# Designing a minibinder for a bacterial DUF5678 domain

How can a small protein grip a surface that mixes oily side chains, charged groups and exposed backbone? It has to cover the nonpolar patches without crowding them, and replace the hydrogen bonds that polar groups give up with water. Here an 87-residue minibinder faces that problem on a bacterial DUF5678 domain-containing protein.

Target sequence: MVPQQKRKHSDFNWLNKNMHKLQNSYAGKVIAVVNKTVSAGKTALEAYNKSKKLFPFQEPLMSAVPSKDCLLL

Starting binder: MVSEKIKEFIRSLLQFLLLMAGEERSKEKREEIERLLEEFLEALKKGDYEKAKEVFQELQKLVPNATIYIAVKGGSIHIAAYPNRSD

Backbone model:
């Protein structure tokens, strides 16, 4: 059993490792991630609500997914 | 503009965090988010990562019930948040 704090770090690490794949499917959308399961929407509230329908007792990791050509510089 | 798209992404997430905290109508917090977001992206463009970290900590204080994660990888920014931290 993974402690809650380690699970939260693991979710962000998973997101970082997989951002390039997530950009293929979710660019320009907001996602909610629970246990590597992605719920998506045009708004954060939409994605959050979809995630809560699947996992009512877990808080999702929310992220806004940029397009692959969206660079800092 | 590429930096404007990143700013829009971060703004939308932060405004959602305000919504989850019941503060979506706070003019003061919305204005502070905008100011801090400009400072954050400017610091990143200059490569001033210590300044960027300081500004990010101020953004986190505006939504204290949330946990925000950020990483800069290969010229792009990865941002995520848990909107309701009740643990």
């Amino acid at each position: 059993m993974v402690p809650q704090q380690k699970r939260k770090h693991s979710d962000f690490n998973w997101l970082n490792k997989n951002m390039h794949k997530l950009q293929n499917s979710y660019a320009g959308k907001v996602i909610a991630v629970v246990n590597k399961t992605v719920s998506a929407g045009k708004t954060a509230l939409e994605a959050y609500n979809k995630s809560k329908k699947l996992f009512p007792f877990q808080e999702p990791l929310m992220s806004a997914v940029p397009s692959k050509d969206c660079l800092l510089l | 503009m590429v930096s404007e798209k990143i700013k829009e992404f971060i703004r939308s997430l932060l405004q959602f965090l305000l919504l989850m905290a019941g503060e979506e109508r706070s003019k003061e917090k919305r204005e502070e988010i905008e100011r801090l977001l400009e400072e954050f992206l400017e610091a990143l463009k200059k490569g001033d990562y210590e300044k960027a970290k300081e500004v990010f900590q101020e953004l986190q204080k505006l939504v204290p019930n949330a946990t925000i994660y950020i990483a800069v990888k290969g010229g792009s920014i990865h941002i995520a948040a848990y909107p309701n931290r009740s643990d």

All structures and effects on binding are computed judgments of a modelled interface, not measurements. Every mutation is in the binder, and each candidate is built on, and compared with, the best design so far.

## Candidate 1

Q: Is T67K predicted to enhance affinity, reduce it, or be neutral?

A: Enhance it, so T67K is kept. Neither threonine nor lysine at this spot in the binder's first strand touches the target consistently, so contacts do not explain the gain.

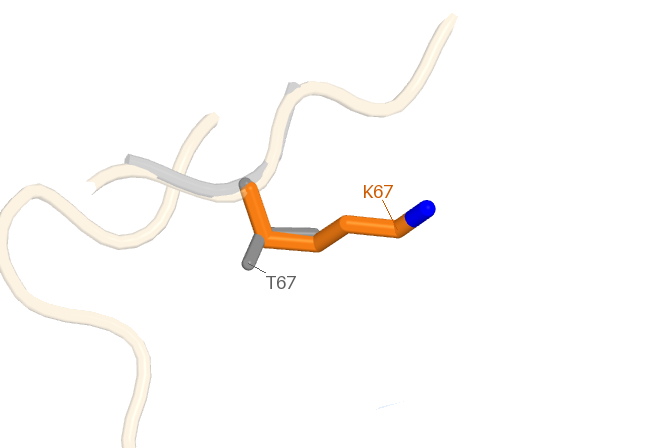
T67K, with the old side chain gray and the new one orange; target residues, blue in these close-ups, are too distant to appear here. In every panel, a dashed line is a polar contact in that particular model; the text counts only contacts that most of the models share.

## Candidate 2

Q: Were the binder to carry Y82E, how would it be expected to fare?

A: Likely worse than the best design so far. Tyr82, in the second strand, lies against target Lys8, Glu59, Pro60 and Leu61 and hydrogen-bonds to Asp11. Glutamate keeps only Lys8. The lost ring contacts may be the cost in this setting.

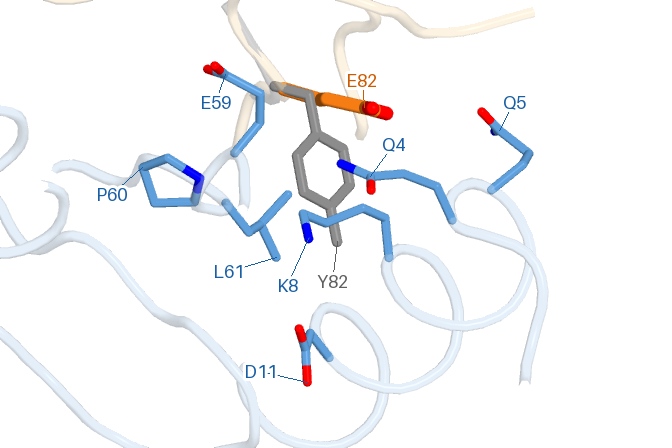
Y82E near target Lys8, Asp11, Glu59, Pro60 and Leu61.

## Candidate 3

Q: Does predicted binding drop with A80I?

A: Yes, steeply. Ala80, in the second strand, nestles against target Phe12, Leu61 and Ser63. With isoleucine, the model cannot place the binder reliably, which suggests too little room for a larger, branched side chain.

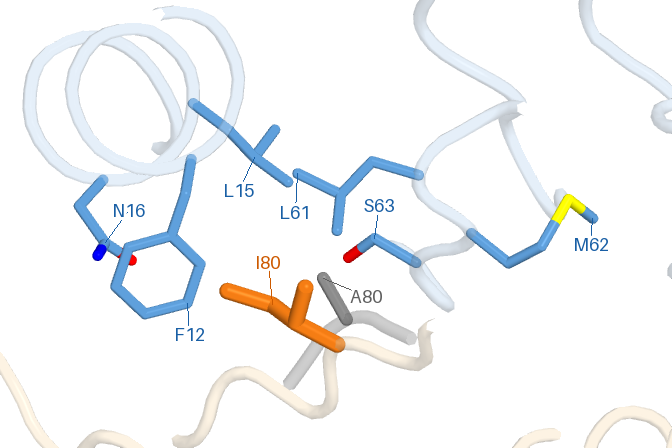
A80I near target Phe12, Leu61 and Ser63.

## Candidate 4

Q: Does F16W give the target a stronger predicted partner?

A: No, a much weaker one. Phe16, in the first helix, contacts target Ala44, Leu45, Tyr48 and Met62. Tryptophan loses Leu45, and binder Phe9 leaves target Pro66. The bigger ring probably disturbs how the helix sits.

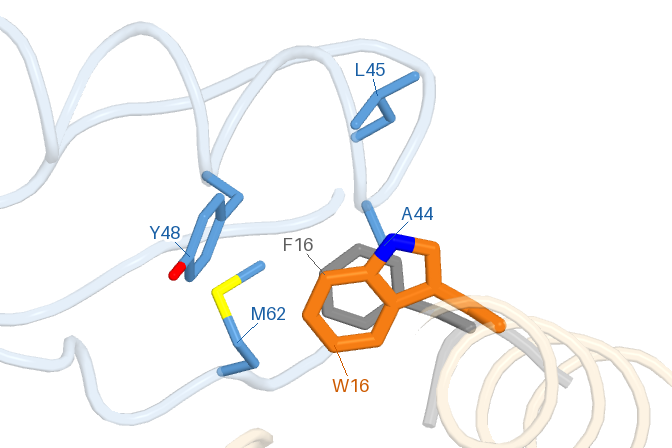
F16W near target Ala44, Leu45, Tyr48 and Met62.

## Candidate 5

Q: Is modelled binding worse or better with S12N, F16I and H78I?

A: Better, and all three are kept. In the first helix, Asn12 hydrogen-bonds to the backbone of target Gly28 and touches Val30, where serine had no lasting contact. Ile16 trades phenylalanine's hold on target Ala44, Leu45 and Tyr48 for Val30, Ser63 and Ala64, retaining Met62. In the second strand, Ile78 gives up histidine's hydrogen bond to target Asn16 but adds nonpolar contact with Phe12 and Leu15. The helix seems to settle differently, though no mutation can be credited alone.

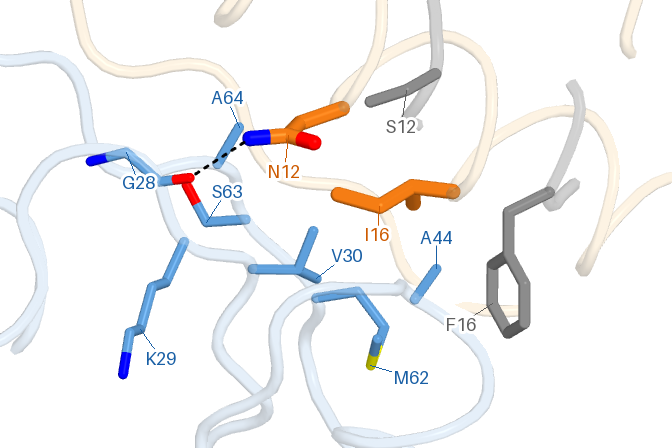
F16I and S12N near target Gly28, Val30, Met62 and Ala64.

## Candidate 6

Q: How would you classify the predicted effect of E8S, Q15D, I16V and A81K?

A: Strongly affinity-reducing. Ser8 only grazes target Gly28, Asp15 loses Thr43, and the shorter Val16 no longer reaches Ser63 or Ala64. Lys81 lacks alanine's backbone hydrogen bond to target Met62. Both thinner helix packing and weaker strand pairing may contribute.

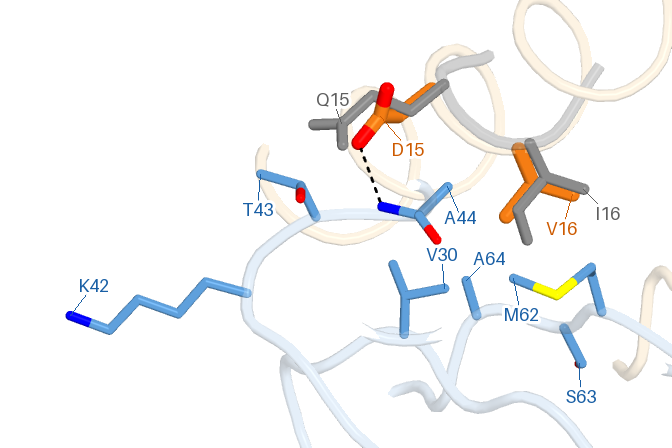
I16V and Q15D near target Val30, Thr43, Ala44 and Met62.

## Candidate 7

Q: How would a binder with I70P be expected to compare?

A: Likely worse. Either residue just brushes target Phe12, but binder Tyr69 loses target Leu61, Ile78 loses Phe12, and Gly75 loses its backbone bond to Leu73. Proline has no amide hydrogen and may distort the binder's first strand.

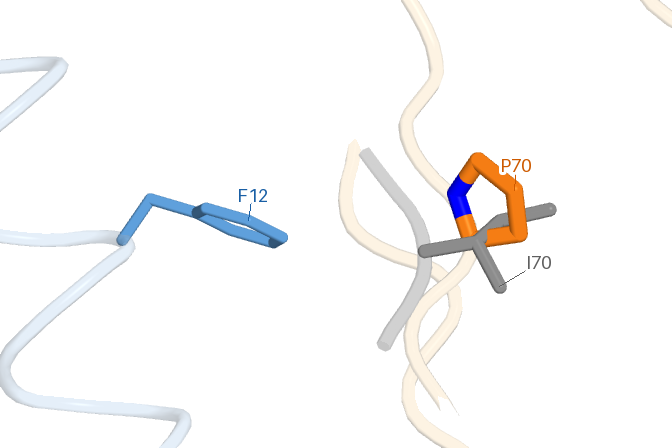
I70P near target Phe12.

## Candidate 8

Q: Does modelled binding drop with S76I?

A: No, it holds about steady, and the mutation is not adopted. Serine, in the second strand, is scarcely in contact, whereas isoleucine rests on target His20. Binder Gly75 loses its backbone bond to target Leu73, perhaps offsetting that gain.

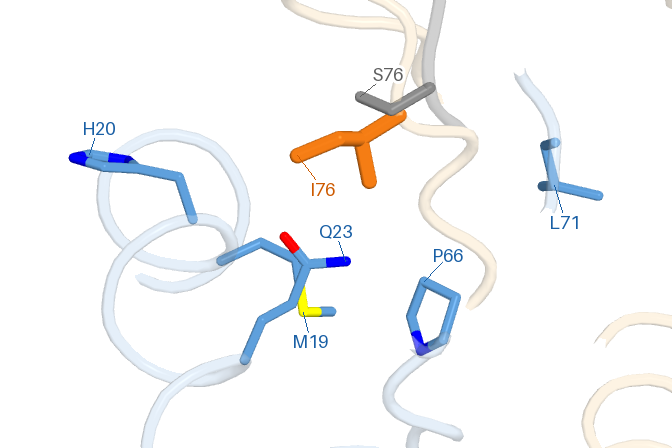
S76I near target Met19, His20 and Gln23.

## Candidate 9

Q: Do F9M, I77L and Y82P make a stronger predicted partner?

A: No, a far weaker one. Met9 retains phenylalanine's contacts with target Ala64 and Pro66, and Leu77 makes no consistent contact. Pro82 gives up tyrosine's packing and its hydrogen bond, which in this background goes to target Gln4. A proline in the pairing strand is a plausible cause, but is not tested alone.

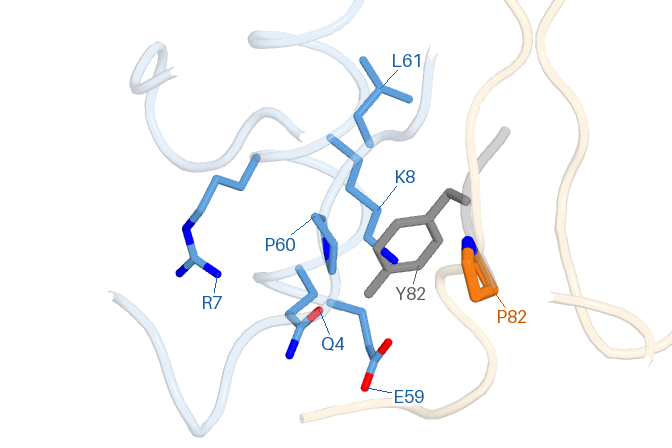
Y82P near target Gln4, Lys8, Glu59 and Leu61.

## Candidate 10

Q: Is predicted binding worse or better with L41P, L44M, I77A and Y82F?

A: Worse. Met44 keeps leucine's contact with target Leu73, while Pro41 and Ala77 touch little or nothing. Phe82 preserves the ring packing but has no hydroxyl for target Gln4. Proline may also strain the binder's second helix.

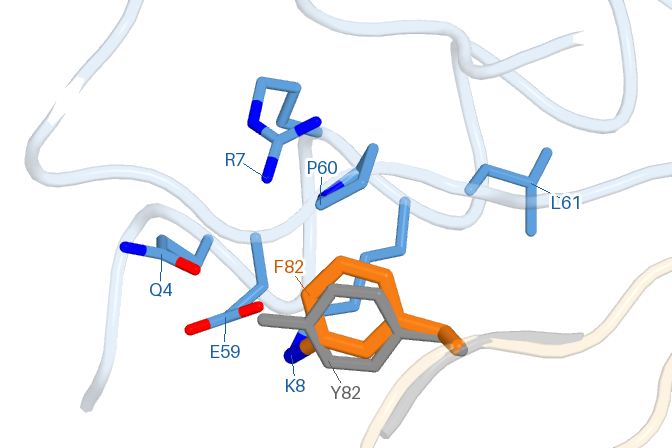
Y82F near target Gln4, Lys8, Pro60 and Leu61.

## Candidate 11

Q: Are I70Y, S76I, I77L and Y82E together predicted to enhance affinity, reduce it, or be neutral?

A: Enhance it, and all four are kept. Tyr70, like isoleucine, only skims target Phe12. Ile76 reaches target His20, and Leu77 now leans on Leu73. Glu82 loses target Gln4 and Glu59 but holds Lys8 and Leu61. Alone in earlier backgrounds, S76I was neutral and Y82E unfavorable, so the gain may come from the other mutations or from the combination.

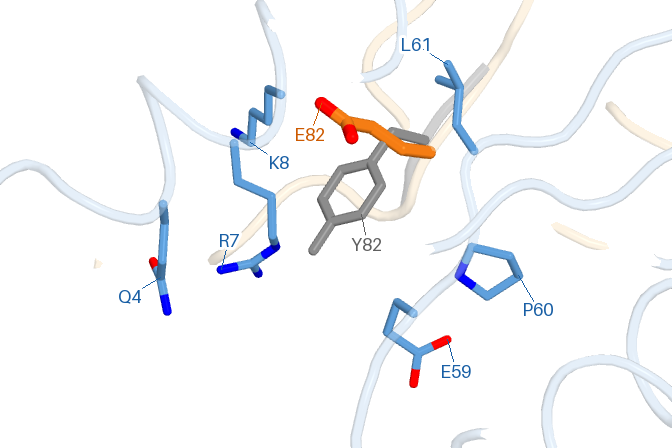
Y82E near target Lys8, Glu59 and Leu61.

## Candidate 12

Q: Were the binder to carry K5R, L19V, A71V and P83E, how would it be expected to fare?

A: Likely worse. In the first helix, Arg5 gains a salt bridge to target Asp69 but loses Ser67, and Val19 loses Tyr48. Val71 still meets target Phe12. Replacing Pro83 with glutamate puts a negative charge beside target Glu59, and that repulsion may help cancel the salt bridge.

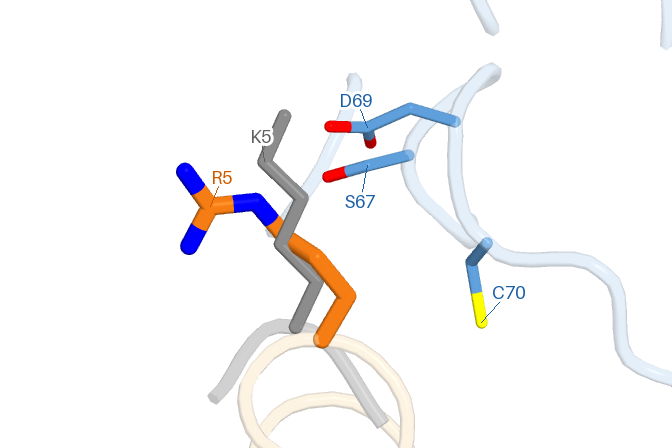
K5R near target Ser67, Asp69 and Cys70.

## Candidate 13

Q: Does predicted binding drop with E8H, N12S and A71I?

A: Yes, it drops. Ser12 loses asparagine's hydrogen bond to target Gly28 and most of its contact with Val30. His8 bonds to that backbone instead, and Ile71 adds target Asn16 to its Phe12 contact. These gains apparently fail to make up for losing Asn12 or for the added bulk at 71.

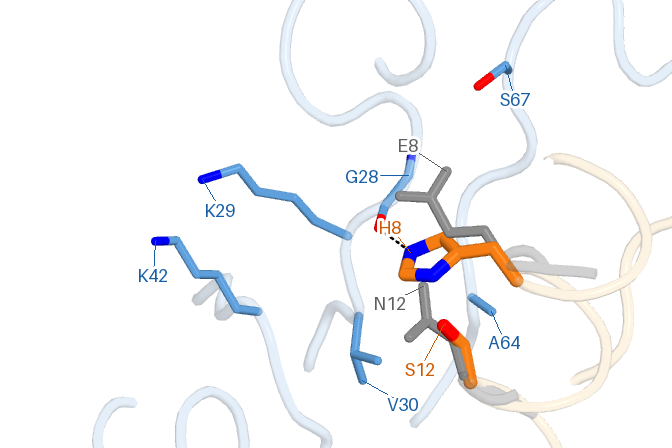
N12S and E8H near target Gly28, Lys29 and Val30.

## Candidate 14

Q: Do L19F, K45R, Y70F and E82R give the target a stronger predicted partner?

A: No, a roughly equivalent one, so none is kept. Phe19 adds target Leu45 and Met62 to leucine's contacts, Arg45 reaches Leu72, and Phe70 stays peripheral. Arg82 gains a salt bridge to target Asp11 and a hydrogen bond to the Glu59 backbone. The richer contacts do not explain the flat result.

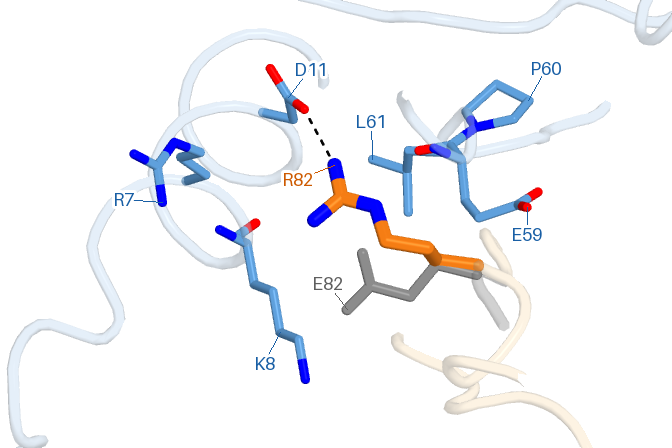
E82R near target Lys8, Asp11, Glu59 and Leu61.

## Candidate 15

Q: Is modelled binding worse or better with I6A, N12F, L77R and I78Y?

A: Much worse. Ala6 and its neighbor Lys5 both lose target Cys70, and Phe12 cannot make asparagine's hydrogen bond to Gly28. Arg77 still touches target Leu73, while Tyr78 adds Pro66 and a hydrogen bond to Asn16. A loosened first helix may outweigh those strand gains.

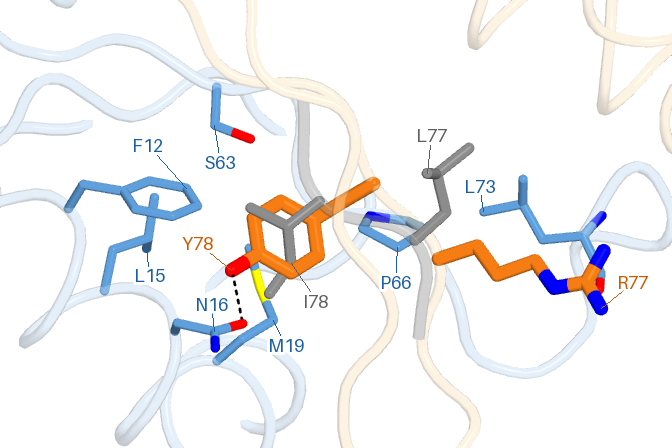
I78Y and L77R near target Asn16, Met19, Pro66 and Leu73.

## Candidate 16

Q: How would you classify the predicted effect of L19N, Y69R and I79V?

A: About neutral, and none is kept. Asn19 gives up most of leucine's contact with target Ala44 and Tyr48, and Arg69 keeps Phe12 but loses Leu61. Val79 preserves the hydrogen bond to target Ser63, which uses the binder's backbone. These positions appear fairly tolerant.

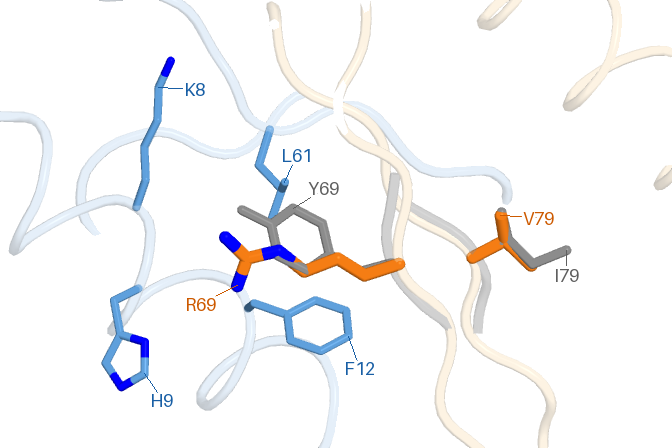
Y69R and I79V near target Phe12 and Leu61.

## Candidate 17

Q: How would a binder with S3I, I6M, Q15M and I76H be expected to compare?

A: Likely worse. Position 3 stays clear of the target, and Met6 adds target Leu71 to its Cys70 contact. Met15 loses glutamine's hydrogen bond to the target Ala44 backbone, and His76 leaves His20. Either loss could contribute, but neither is isolated.

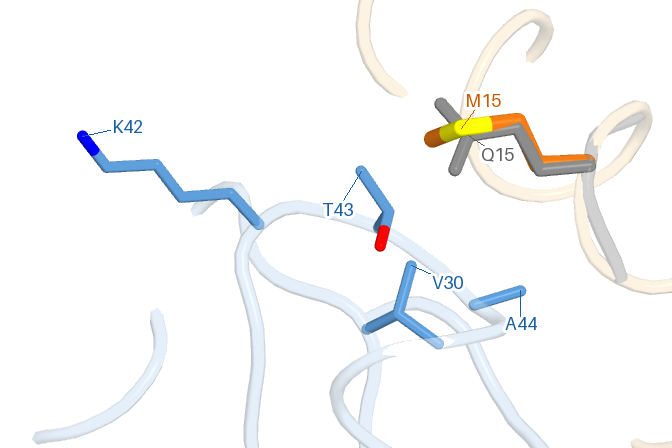
Q15M near target Thr43 and Ala44.

## Candidate 18

Q: Does predicted binding drop with I6V, Q15F, Y70L and A81V?

A: No, it stays about level, and none is kept. Val6 still touches target Cys70, Leu70 stays peripheral, and Val81 retains the backbone bond to Met62. Phe15 loses the hydrogen bond to target Ala44, so that bond seems dispensable here, perhaps because binder Met20 gains target Tyr48 and Ile78 regains Phe12.

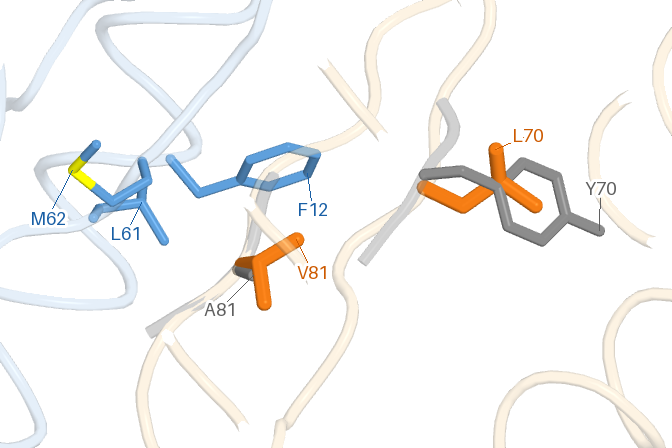
A81V and Y70L near target Phe12, Leu61 and Met62.

## Candidate 19

Q: Do I6A, N12E and L13T make a stronger predicted partner?

A: No, a weaker one. Ala6 and Thr13 retreat from target Cys70 and Ala64, respectively. Glu12 touches target Lys29 and Val30, but its carboxylate cannot donate a hydrogen bond as asparagine's amide does, and the Gly28 bond disappears. Together these changes probably loosen the first helix.

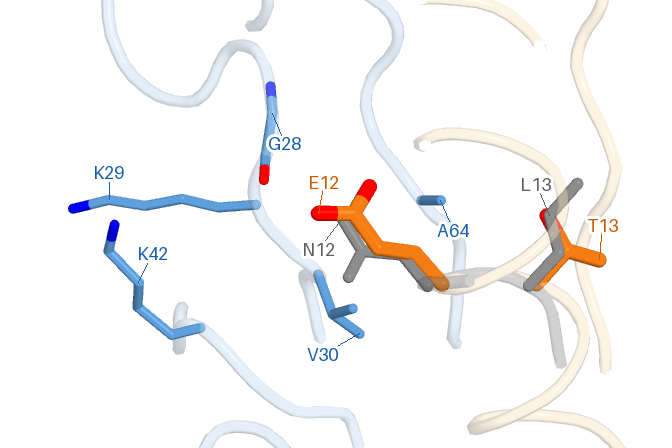
N12E and L13T near target Gly28, Lys29, Val30 and Ala64.

## The resulting design

The best design overall is candidate 11, carrying S12N, F16I, T67K, I70Y, S76I, I77L, H78I and Y82E. Its modelled interface is confident, and it is predicted to bind far better than the starting binder.

Final sequence: MVSEKIKEFIRNLLQILLLMAGEERSKEKREEIERLLEEFLEALKKGDYEKAKEVFQELQKLVPNAKIYYAVKGGILIIAAEPNRSD

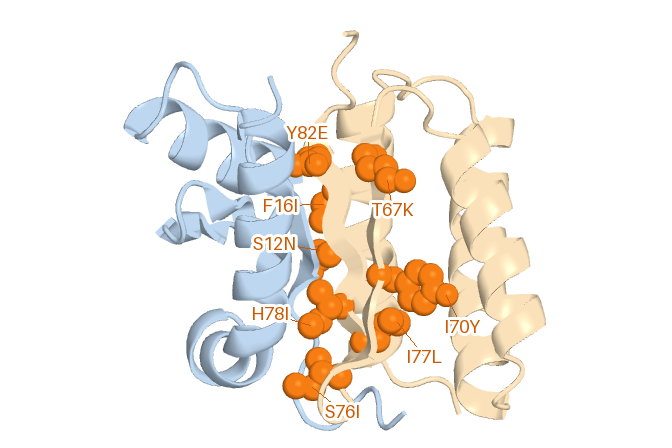
The final complex, with the target pale blue, the binder pale orange and side chains changed from the start shown as orange spheres.

## What this target wants

The predictions favor a binder strand laid along the target's own, with backbone hydrogen bonds from binder positions 79 and 81 to target Ser63 and Met62. Valine can serve at either position. Between them, small Ala80 fits against target Phe12 and Leu61. Nearby, nonpolar Ile76, Leu77 and Ile78 cover target His20, Leu73 and Met19, respectively.

On the first helix, they favor a medium aliphatic residue at 6 for target Cys70, leucine at 13 for Ala64, isoleucine at 16 for Val30 and Met62, and asparagine at 12 for the Gly28 backbone. Most of this evidence comes from combined mutations. Binder positions 19 and 69 appear more forgiving, and the preference at 82 seems to depend on its surroundings.

The predictions argue against isoleucine at 80, tryptophan at 16 and proline at 70. Less certainly, they disfavor other prolines within strands or helices, alanine at 6, larger residues at 71, and an acidic residue at 83 beside target Glu59. Extra contacts or salt bridges do not by themselves ensure better predicted binding.